# Mutational analysis of a minibinder against a Fluviicola Sel1 repeat protein

The target was a Sel1 repeat family protein from Fluviicola.

Target sequence: MKKVLFLFGMLVSACSYGQFNHIQYKTDCDVAYRFAIDSLNYSKCLGQLSKVSKKYGKLYCEEYILMAHCYKKQGKGTKSAKCLRKAWSNYGFDMACLTQIKQIDLGEINKGYTAKQQKFVQQGFDNFAKLKRSNTDSLMLVLQTMLEADQVPRMKFYSDTPIDTVAVNREIAQTDSVNMIAFKEIIYKLGYPGEWILPGNSSQAFVLLVHSSYNQAFFDEMQPVLLHEVIQGRMPPSYYALWLDRHNSVRDLPQDYGMLAVPANLNLTEKQKQAIAANRLKIGLIKNCPIPTQLLMFR

Starting binder sequence: GIRIYYIIFPIGDDDPDDPDGYDLYLIIAVIVYKDVRGYNKTIMIIVTVPVPKNENKGRKRIREIQKEIREEGEKLIEEDYRRNR

The two are predicted to dock like this:
Amino acid sequence: MKKVLFLFGMLVSACSYGQFNHIQYKTDCDVAYRFAIDSLNYSKCLGQLSKVSKKYGKLYCEEYILMAHCYKKQGKGTKSAKCLRKAWSNYGFDMACLTQIKQIDLGEINKGYTAKQQKFVQQGFDNFAKLKRSNTDSLMLVLQTMLEADQVPRMKFYSDTPIDTVAVNREIAQTDSVNMIAFKEIIYKLGYPGEWILPGNSSQAFVLLVHSSYNQAFFDEMQPVLLHEVIQGRMPPSYYALWLDRHNSVRDLPQDYGMLAVPANLNLTEKQKQAIAANRLKIGLIKNCPIPTQLLMFR
Amino acid sequence: GIRIYYIIFPIGDDDPDDPDGYDLYLIIAVIVYKDVRGYNKTIMIIVTVPVPKNENKGRKRIREIQKEIREEGEKLIEEDYRRNR
């Protein structure tokens, strides 16, 4: 009998959990965003981001983009380009990463560079590709395999052909059970497989997580574990909030973070909105992430 | 091309006594594409929509919503290409 070798390698050092407090980090970064966006005080923004970098030993993609914006507004194109190159080198391009800085026009920053600066910034994507290949390929293969198993039986419900709903539901339940075990193993061995290890590809693991929403035992075990992952900066607060709100919504319970557009959320009182805002702050969720007010799709 | 992963859940009932009525569905789509440099990127689209309780009409409505989500995703991807040309 051939022994199948589990290729899930340790891509992260033993110190990868770190002491990083993502919630405090984002709170400190919010001060810098207010200087740049509300007050147009680019020097104070850069000063605050310098303090954040020193205090935490790192900056994330949005903070490097904010620095590039501030230096560009000060006429410091070389420093601006260095910051944007760091953003691309470390994180690549991820739309989730950019939602907090909608007032910053990346296209205008990039067009304002010299041809030499544009080339220098673009080399950051080559650095990102090298980092991604060396650190993530086996983890991505494992996650893609789990996602294919997750999606194939589910999409049978929406095909043009008749289906055996009992058999399809059994296949889904079996697949979800296997995937929940494998997903927990990933989290316990590495941490939540978010941007810190899968730059540009962190949203895919979230699909697997949300399909645990009906499993109370999984929720009871993993809720404090995933909250810790948020605190350590390995899991986006928005994914944690969506997962927890989905867990509650399938049980007809109020949403703690107000992330889902359900009837109970469309007519919240001001007191309820304030409670949601307070809960969001506790996990570092962005203040300008609006509570959904419509049930309809984006048509 | 693009690759789309779906989360599709019923989350409520507009009128539990009307078999010709609607269920409310949560649909989350994770859209994976390659950017202008060949690197994978993702977009997440989250919607809550009414879907007919009738099985055949409901399945058809979900397929229509999936098509609309793909079209919106393609539009967002084209905007990304224009920004990074």
């Amino acid at each position: 009998m051939k022994k199948v070798l589990f290729l899930f390698g340790m891509l992260v050092s033993a110190c990868s959990y770190g002491q990083f407090n993502h919630i405090q980090y984002k709170t400190d970064c919010d001060v810098a965003y207010r200087f740049a966006i509300d007050s147009l005080n680019y020097s104070k923004c850069l000063g605050q981001l310098s303090k954040v970098s020193k205090k935490y030993g790192k900056l994330y993609c949005e903070e490097y983009i904010l620095m590039a914006h501030c230096y560009k507004k000060q006429g410091k194109g070389t420093k601006s380009a260095k910051c944007l190159r760091k953003a691309w080198s470390n994180y690549g391009f991820d739309m989730a990463c950019l939602t907090q800085i909608k007032q910053i026009d990346l296209g205008e920053i990039n067009k304002g560079y010299t041809a030499k600066q544009q080339k220098f910034v673009q080399q950051g994507f080559d650095n990102f590709a090298k980092l991604k290949r060396s650190n993530t390929d086996s983890l991505m293969l494992v996650l893609q395999t789990m996602l294919e198993a997750d999606q194939v039986p589910r999409m049978k419900f929406y095909s043009d052909t008749p289906i055996d709903t009992v058999a399809v539901n059994r296949e889904i339940a079996q697949t979800d059970s296997v995937n929940m075990i494998a997903f927990k193993e990933i989290i316990y061995k590495l941490g939540y497989p978010g941007e810190w290890i899968l730059p540009g590809n962190s949203s895919q693991a979230f699909v697997l997580l949300v399909h645990s929403s009906y499993n109370q035992a999984f929720f009871d075990e993993m809720q404090p574990v995933l909250l810790h992952e948020v605190i350590q900066g390995r899991m986006p607060p928005s994914y944690y909030a969506l997962w927890l709100d989905r867990h509650n919504s399938v049980r007809d319970l109020p949403q703690d973070y107000g992330m889902l557009a359900v009837p109970a959320n469309l007519n919240l009182t001001e007191k309820q909105k304030q409670a949601i805002a307070a809960n969001r702050l506790k996990i570092g969720l962005i203040k300008n992430c609006p509570i959904p007010t419509q049930l309809l799709m984006f048509r | 091309g693009i690759r789309i992963y779906y989360i599709i859940f019923p989350i409520g009932d507009d009128d539990p006594d009307d078999p010709d009525g609607y269920d409310l569905y949560l649909i989350i789509a994770v859209i994976v594409y390659k950017d202008v440099r060949g690197y994978n990127k993702t977009i997440m689209i989250i919607v809550t929509v009414p879907v007919p309780k009738n099985e055949n009409k409901g399945r058809k409505r979900i397929r229509e919503i999936q098509k609309e989500i793909r079209e919106e995703g393609e539009k967002l991807i084209e905007e990304d290409y224009r920004r990074n040309r």

All structures and binding outcomes here are predictions drawn from modelled interfaces, not measurements.

## R3→Y/I8→W

In the starting binder, the first parent, strand 1 residue R3 grazed target Q144, while I8 rested against target Y158. Computed binding went down with R3→Y/I8→W. The tryptophan still met Y158, but the tyrosine found no steady partner and binder Y6 left target M155, perhaps because the added bulk disturbed the strand.

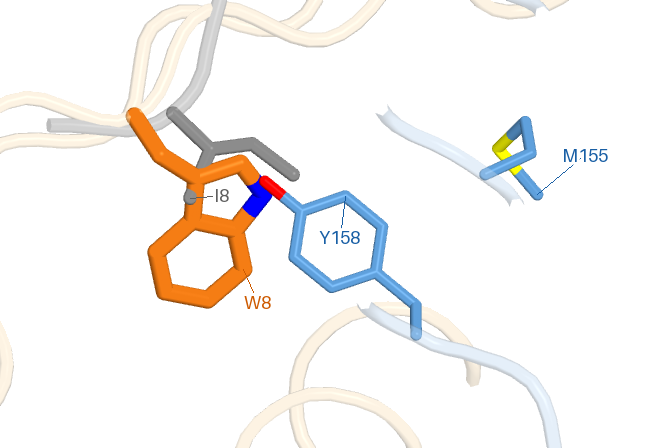
I8→W near target M155 and Y158, with the old side chain gray, the new one orange and target residues blue. These views use one predicted model apiece and draw its polar contacts as dashes; the text counts only contacts that most of the models share.

## Y5→R/V32→T/R61→Q/E68→K

This mutant replaced binder Y5, which lay against target L147, Q151 and Q204, and V32, which also met Q204. In the helix, R61 had no steady partner and E68 brushed target F298. Predicted binding was greatly reduced, and no reliable pose emerged. Putting charged or polar groups at packed positions 5 and 32 was a plausible cause.

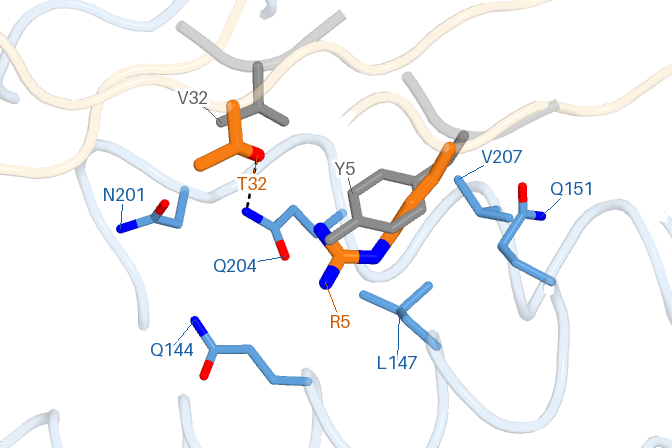
Y5→R and V32→T beside target L147, Q151 and Q204.

## T42→S/I65→T

Binder T42, on strand 3, hydrogen-bonded to target S203, whereas helical I65 made no lasting contact. With T42→S/I65→T the modelled interaction got stronger, and this mutant became the parent. S42 kept the S203 bond, and backbone hydrogen bonds formed from S42 to target G200 and from binder T48 to target L296. Removing threonine's methyl group may have let the strand settle closer, although the mutations were not tested separately.

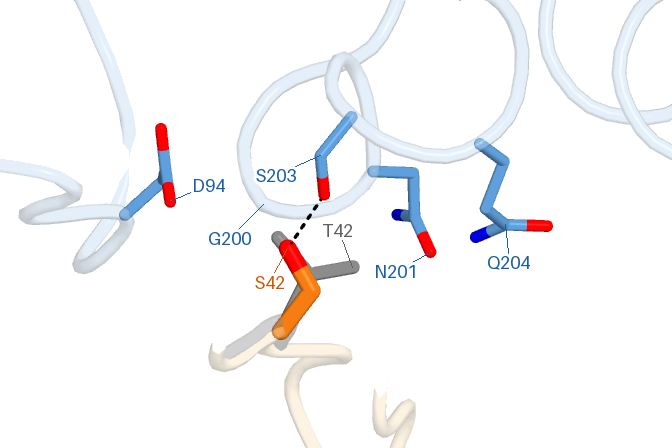
T42→S among target G200, N201 and S203.

## N40→R/S42→T

Binder N40, which leaned on target N201, became arginine, and S42, bonded to target G200 and S203, reverted to threonine. The mutant was expected to be a weaker binder. R40 reached target M140, but T42 lost its hydrogen bonds and only skimmed the site. This fitted a preference for serine, though the arginine could also have contributed.

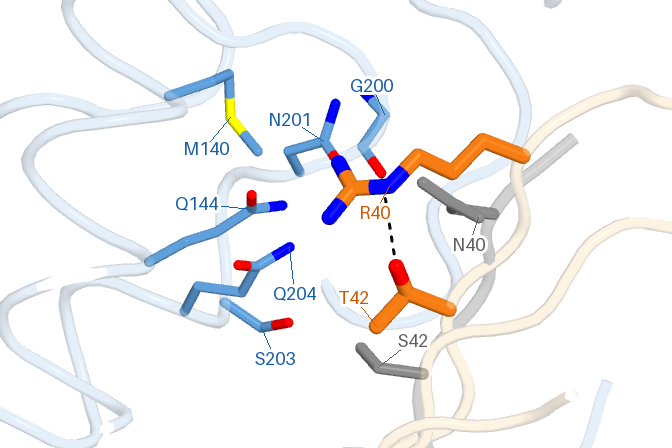
N40→R and S42→T with target M140, G200, N201 and S203.

## R3→K/I62→A

In the parent, R3 lightly touched target Q144 and E148, and helical I62 sat against target Y158. Shortening both through R3→K/I62→A reduced predicted binding. Neither replacement held a steady contact, and binder R59 lost its hydrogen bond to the backbone of target F157. Alanine may have given the helix too little support beside Y158.

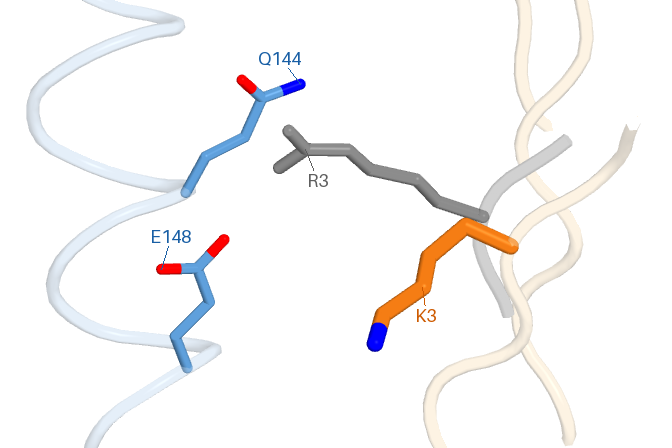
R3→K next to target Q144 and E148.

## V30→H/S42→Y/R59→V/I62→L

These mutations altered both sheet and helix. Binder V30 contacted target S203 and V207, S42 bonded to target G200 and S203, R59 bonded to the target backbone at F157, S159 and T161, and I62 met target Y158. Computed binding fell sharply. The complex could not be modelled with confidence, so crowding by the rings at 30 and 42, or loss of arginine's hydrogen bonds, remained only possible explanations.

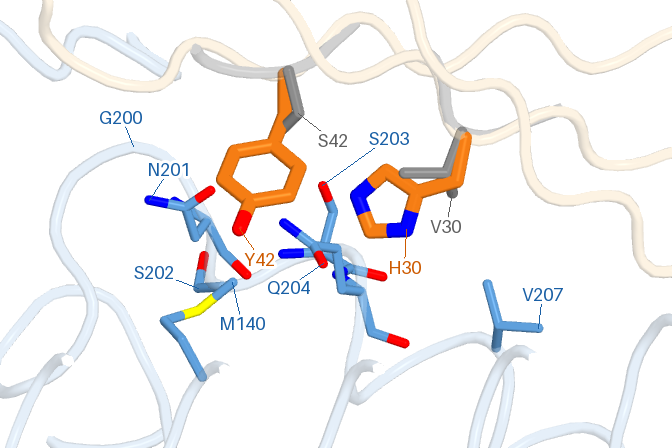
S42→Y and V30→H laid onto the parent's pose, near target G200, S203 and V207.

## F9→M/D13→A/V30→A/I62→A

Before mutation, binder F9 lay against target R246, V30 against target S203 and V207, and I62 against target Y158; D13 had no regular partner. The modelled interaction got much weaker. M9 met target Y214 and R246, and A62 reached Y158 this time, but A30 scarcely touched V207 and binder I7 lost target F206. Thinner hydrophobic packing beneath the sheet probably contributed, as may a new approach of binder K75 to the like-charged target R299.

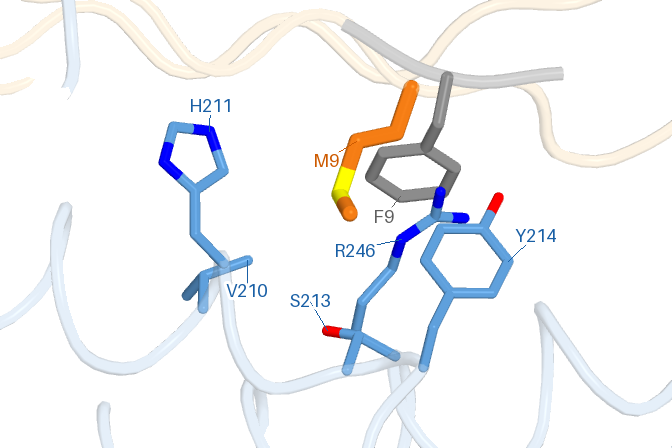
F9→M beside target H211, Y214 and R246.

## Y6→F/L24→R/R37→M/S42→G

Binder Y6 contacted target M155 and bonded through its backbone to target Q151. Of the other mutated residues, L24 met target P263 and L295, R37 met target F125, and S42 bonded to target G200 and S203. Predicted binding was reduced. The pose shifted, and while F6 kept the backbone bond, the other replacements made faint contact at most. Arginine likely suited the nonpolar patch poorly, and glycine offered no hydroxyl for S203.

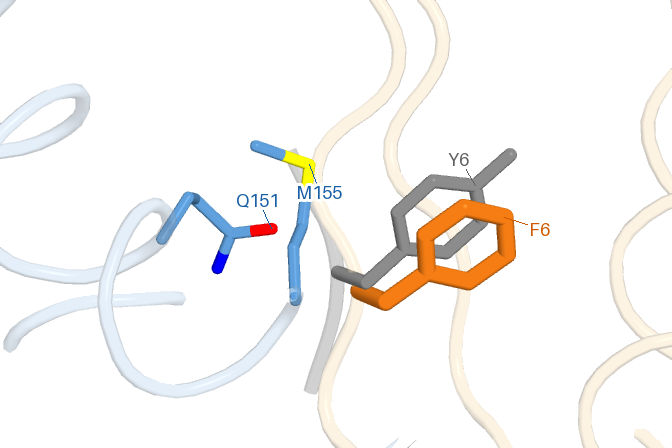
Y6→F with target Q151 and M155.

## Y6→E/F9→Y/N40→P/I62→L

Here the mutated binder residues Y6, F9, N40 and I62 had rested on target M155, R246, N201 and Y158, respectively. Computed binding went down. E6 hydrogen-bonded to Y158 and Y9 added contact with target Y214, but L62 only grazed Y158. P40 lay against target G200, which lost its backbone bond to binder S42, suggesting that proline's rigid ring distorted strand 3.

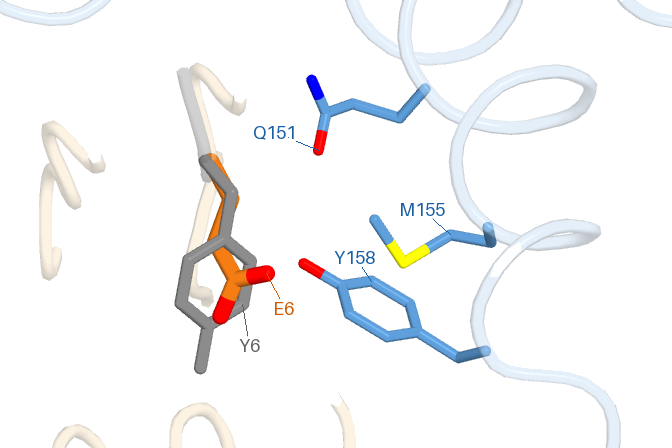
Y6→E among target Q151, M155 and Y158.

## L24→M/R63→K

Binder L24 spanned target P263 and L295, while R63 hydrogen-bonded to the target backbone at Y158 and S159. The conservative pair L24→M/R63→K weakened the modelled interaction. M24 retained only P263, and K63 formed a salt bridge with target D160 but lost the backbone bonds. Positive charge alone seemed an incomplete substitute for arginine's branched hydrogen-bonding group.

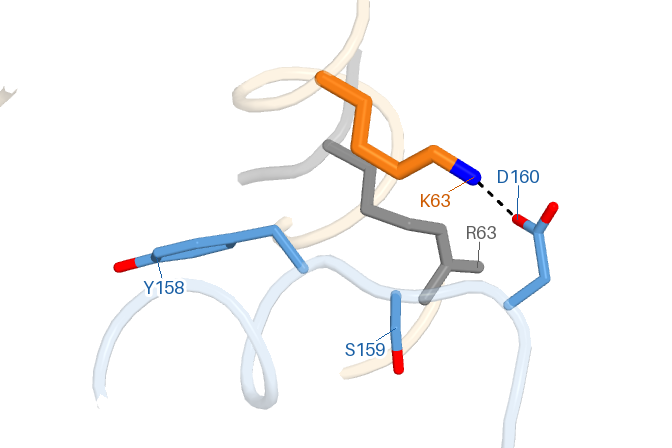
R63→K at target Y158, S159 and D160.

## T48→L/R63→H

Binder T48, which bonded to the target backbone at A261 and L296, became leucine, and R63, bonded to target Y158 and S159, became histidine. A weaker binder was predicted. H63 kept the Y158 bond but not the one to S159, and L48 merely brushed target L295 to M297. Both changes gave up hydrogen bonds to the target backbone, a likely source of the decline.

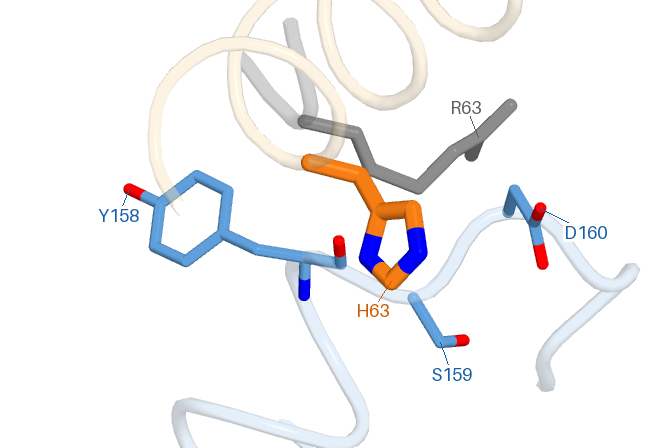
R63→H alongside target Y158, S159 and D160.

## V32→A/I62→M

Binder V32 had contacted target Q204, and I62 target Y158. After V32→A/I62→M, predicted binding was essentially unchanged, and the parent was retained. Methionine preserved the Y158 packing, while alanine hardly reached Q204. Position 32 therefore appeared to contribute little, and position 62 to accept another sizeable nonpolar side chain.

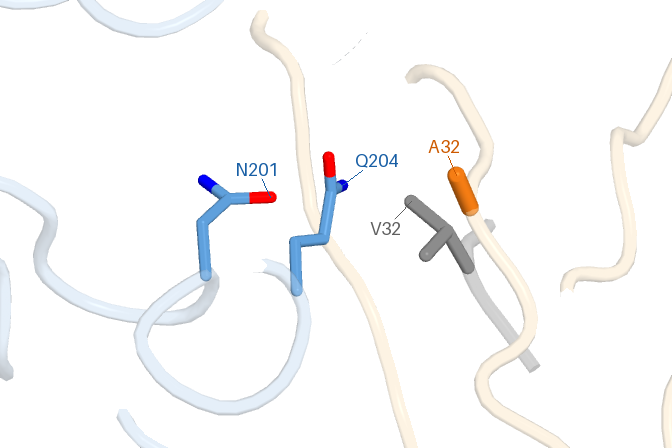
V32→A near target N201 and Q204.

## F9→H/L24→G/I62→N/E68→A

This mutant changed binder F9 at target R246, L24 at target P263 and L295, I62 at target Y158, and E68 at target F298. Computed binding dropped steeply. H9 hydrogen-bonded to R246, N62 stayed on Y158 and A68 met target M297, but G24 lost contact and the binder shifted. Stripping hydrophobic surface from several sites may have loosened its seating.

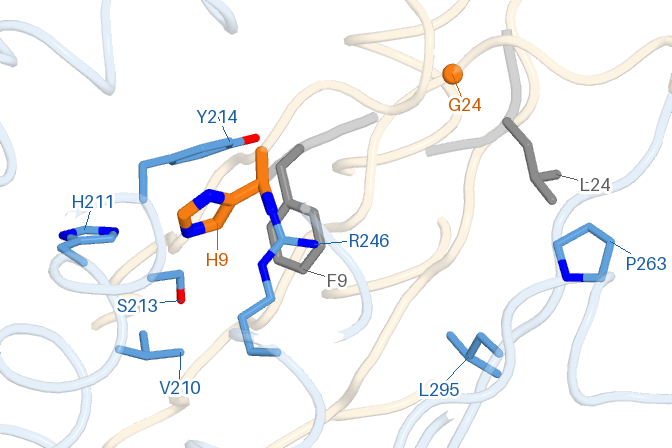
F9→H and L24→G with target R246, P263 and L295.

## I7→T/V32→F/K41→V/E72→D

Binder I7 nestled among target F206, V207, V210 and H211. It was mutated along with V32, on target Q204, K41, on target F93, and E72, which lacked a steady partner. The modelled interaction became far weaker. F32 and V41 kept their partners, whereas T7 gained a hydrogen bond to H211 but lost F206 and V207. That bond probably could not repay the lost nonpolar packing.

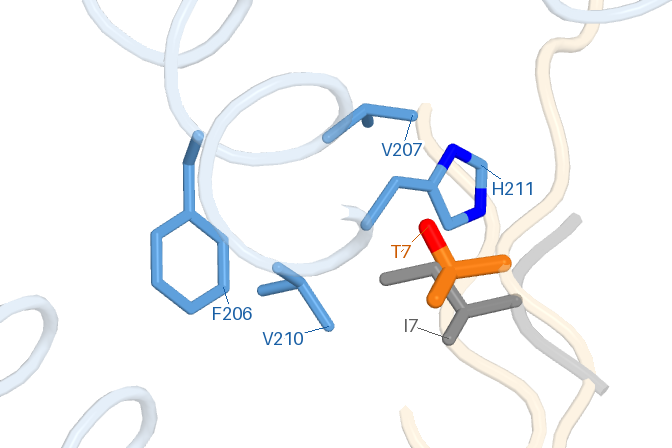
I7→T among target F206, V207, V210 and H211.

## D35→S/N40→T/I46→T/R85→Q

Of the binder residues replaced here, D35, I46 and R85 made no steady contact, and N40 rested on target N201. Predicted binding was improved, making this mutant the new parent. T40 packed against target M140 and hydrogen-bonded through its backbone to N201, while T46 grazed target L296 and M297, and S35 and Q85 stayed unengaged. The small, strand-favoring threonine at 40 was the likeliest contributor, but its effect was not isolated.

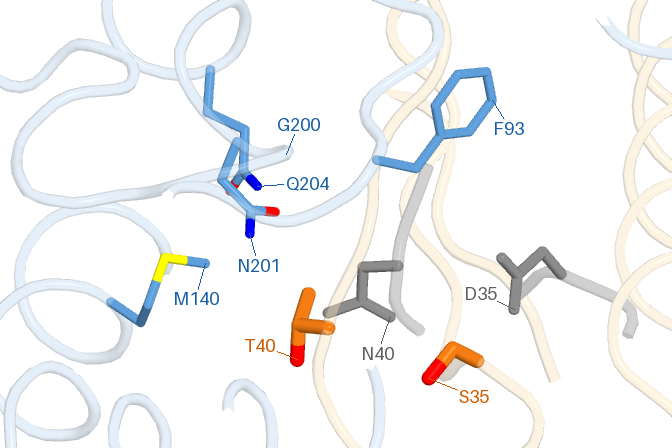
N40→T and D35→S, shown with target M140, G200 and N201.

## R3→Q/S42→Y/R59→Q/I62→M

In the new parent, R3 hydrogen-bonded to target Q144, S42 to target G200 and S203, and R59 to the target backbone at F157, S159 and T161; I62 met target Y158. Replacing all four sent computed binding far down, leaving no dependable pose. Both mutants carrying Y42 had now behaved this way, hinting that the ring did not fit, although both also lacked R59.

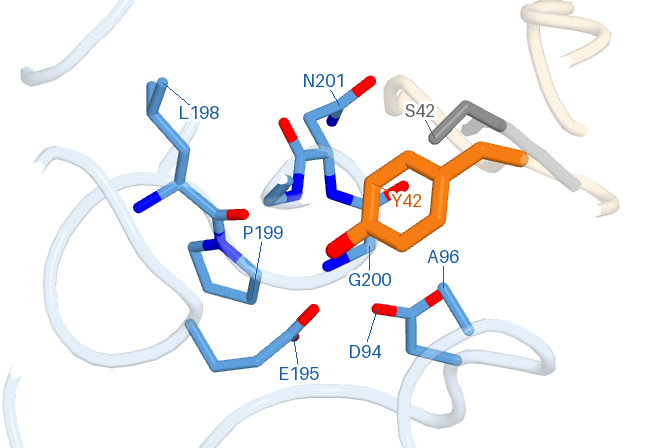
S42→Y laid onto the parent's pose, near target P199, G200 and N201.

## R3→H/V32→I/Y39→F/R63→E

Before these mutations, binder R3 bonded to target Q144, V32 touched target Q204, Y39 lay on target F128 and R133, and R63 bonded to the target backbone beside D160. The mutant was expected to be a much weaker binder. I32 kept its contact and F39 packed against target G92, F125 and F128, but H3 disengaged. E63 lost the backbone bonds and placed a negative charge near D160, making repulsion a probable contributor.

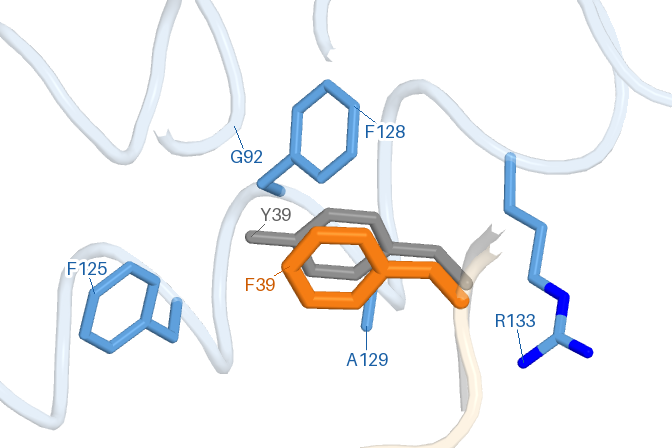
Y39→F among target G92, F125, F128 and R133.

## The resulting design and the target's preferences

The best design carried D35→S/N40→T/T42→S/I46→T/I65→T/R85→Q. Its interface was confidently modelled, and its predicted binding was greatly improved over the start.

Final binder sequence: GIRIYYIIFPIGDDDPDDPDGYDLYLIIAVIVYKSVRGYTKSIMITVTVPVPKNENKGRKRIRETQKEIREEGEKLIEEDYRRNQ

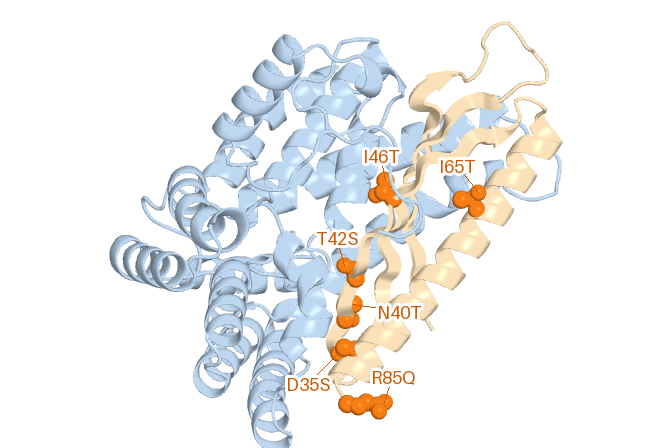
The final complex, with the target pale blue, the binder pale orange and side chains that differ from the start as orange spheres.

The predictions favored a binder sheet with substantial nonpolar side chains: Y5 on target L147, I7 on target F206, V207 and V210, F9 on target R246, L24 on target P263, and V30 on target V207. Strand 3 fared best with small hydroxyl-bearing residues, T40 and S42, bonding to target G200, N201 and S203. On the helix, the models favored R59 and R63 for the target backbone from F157 to T161, and isoleucine or methionine at 62 against target Y158.

Because every mutant combined changes, these preferences remained inferences. The predictions argued against bulk or glycine at binder position 42, proline at 40, small or charged replacements in the sheet's nonpolar contacts, and an acidic residue at 63 facing target D160.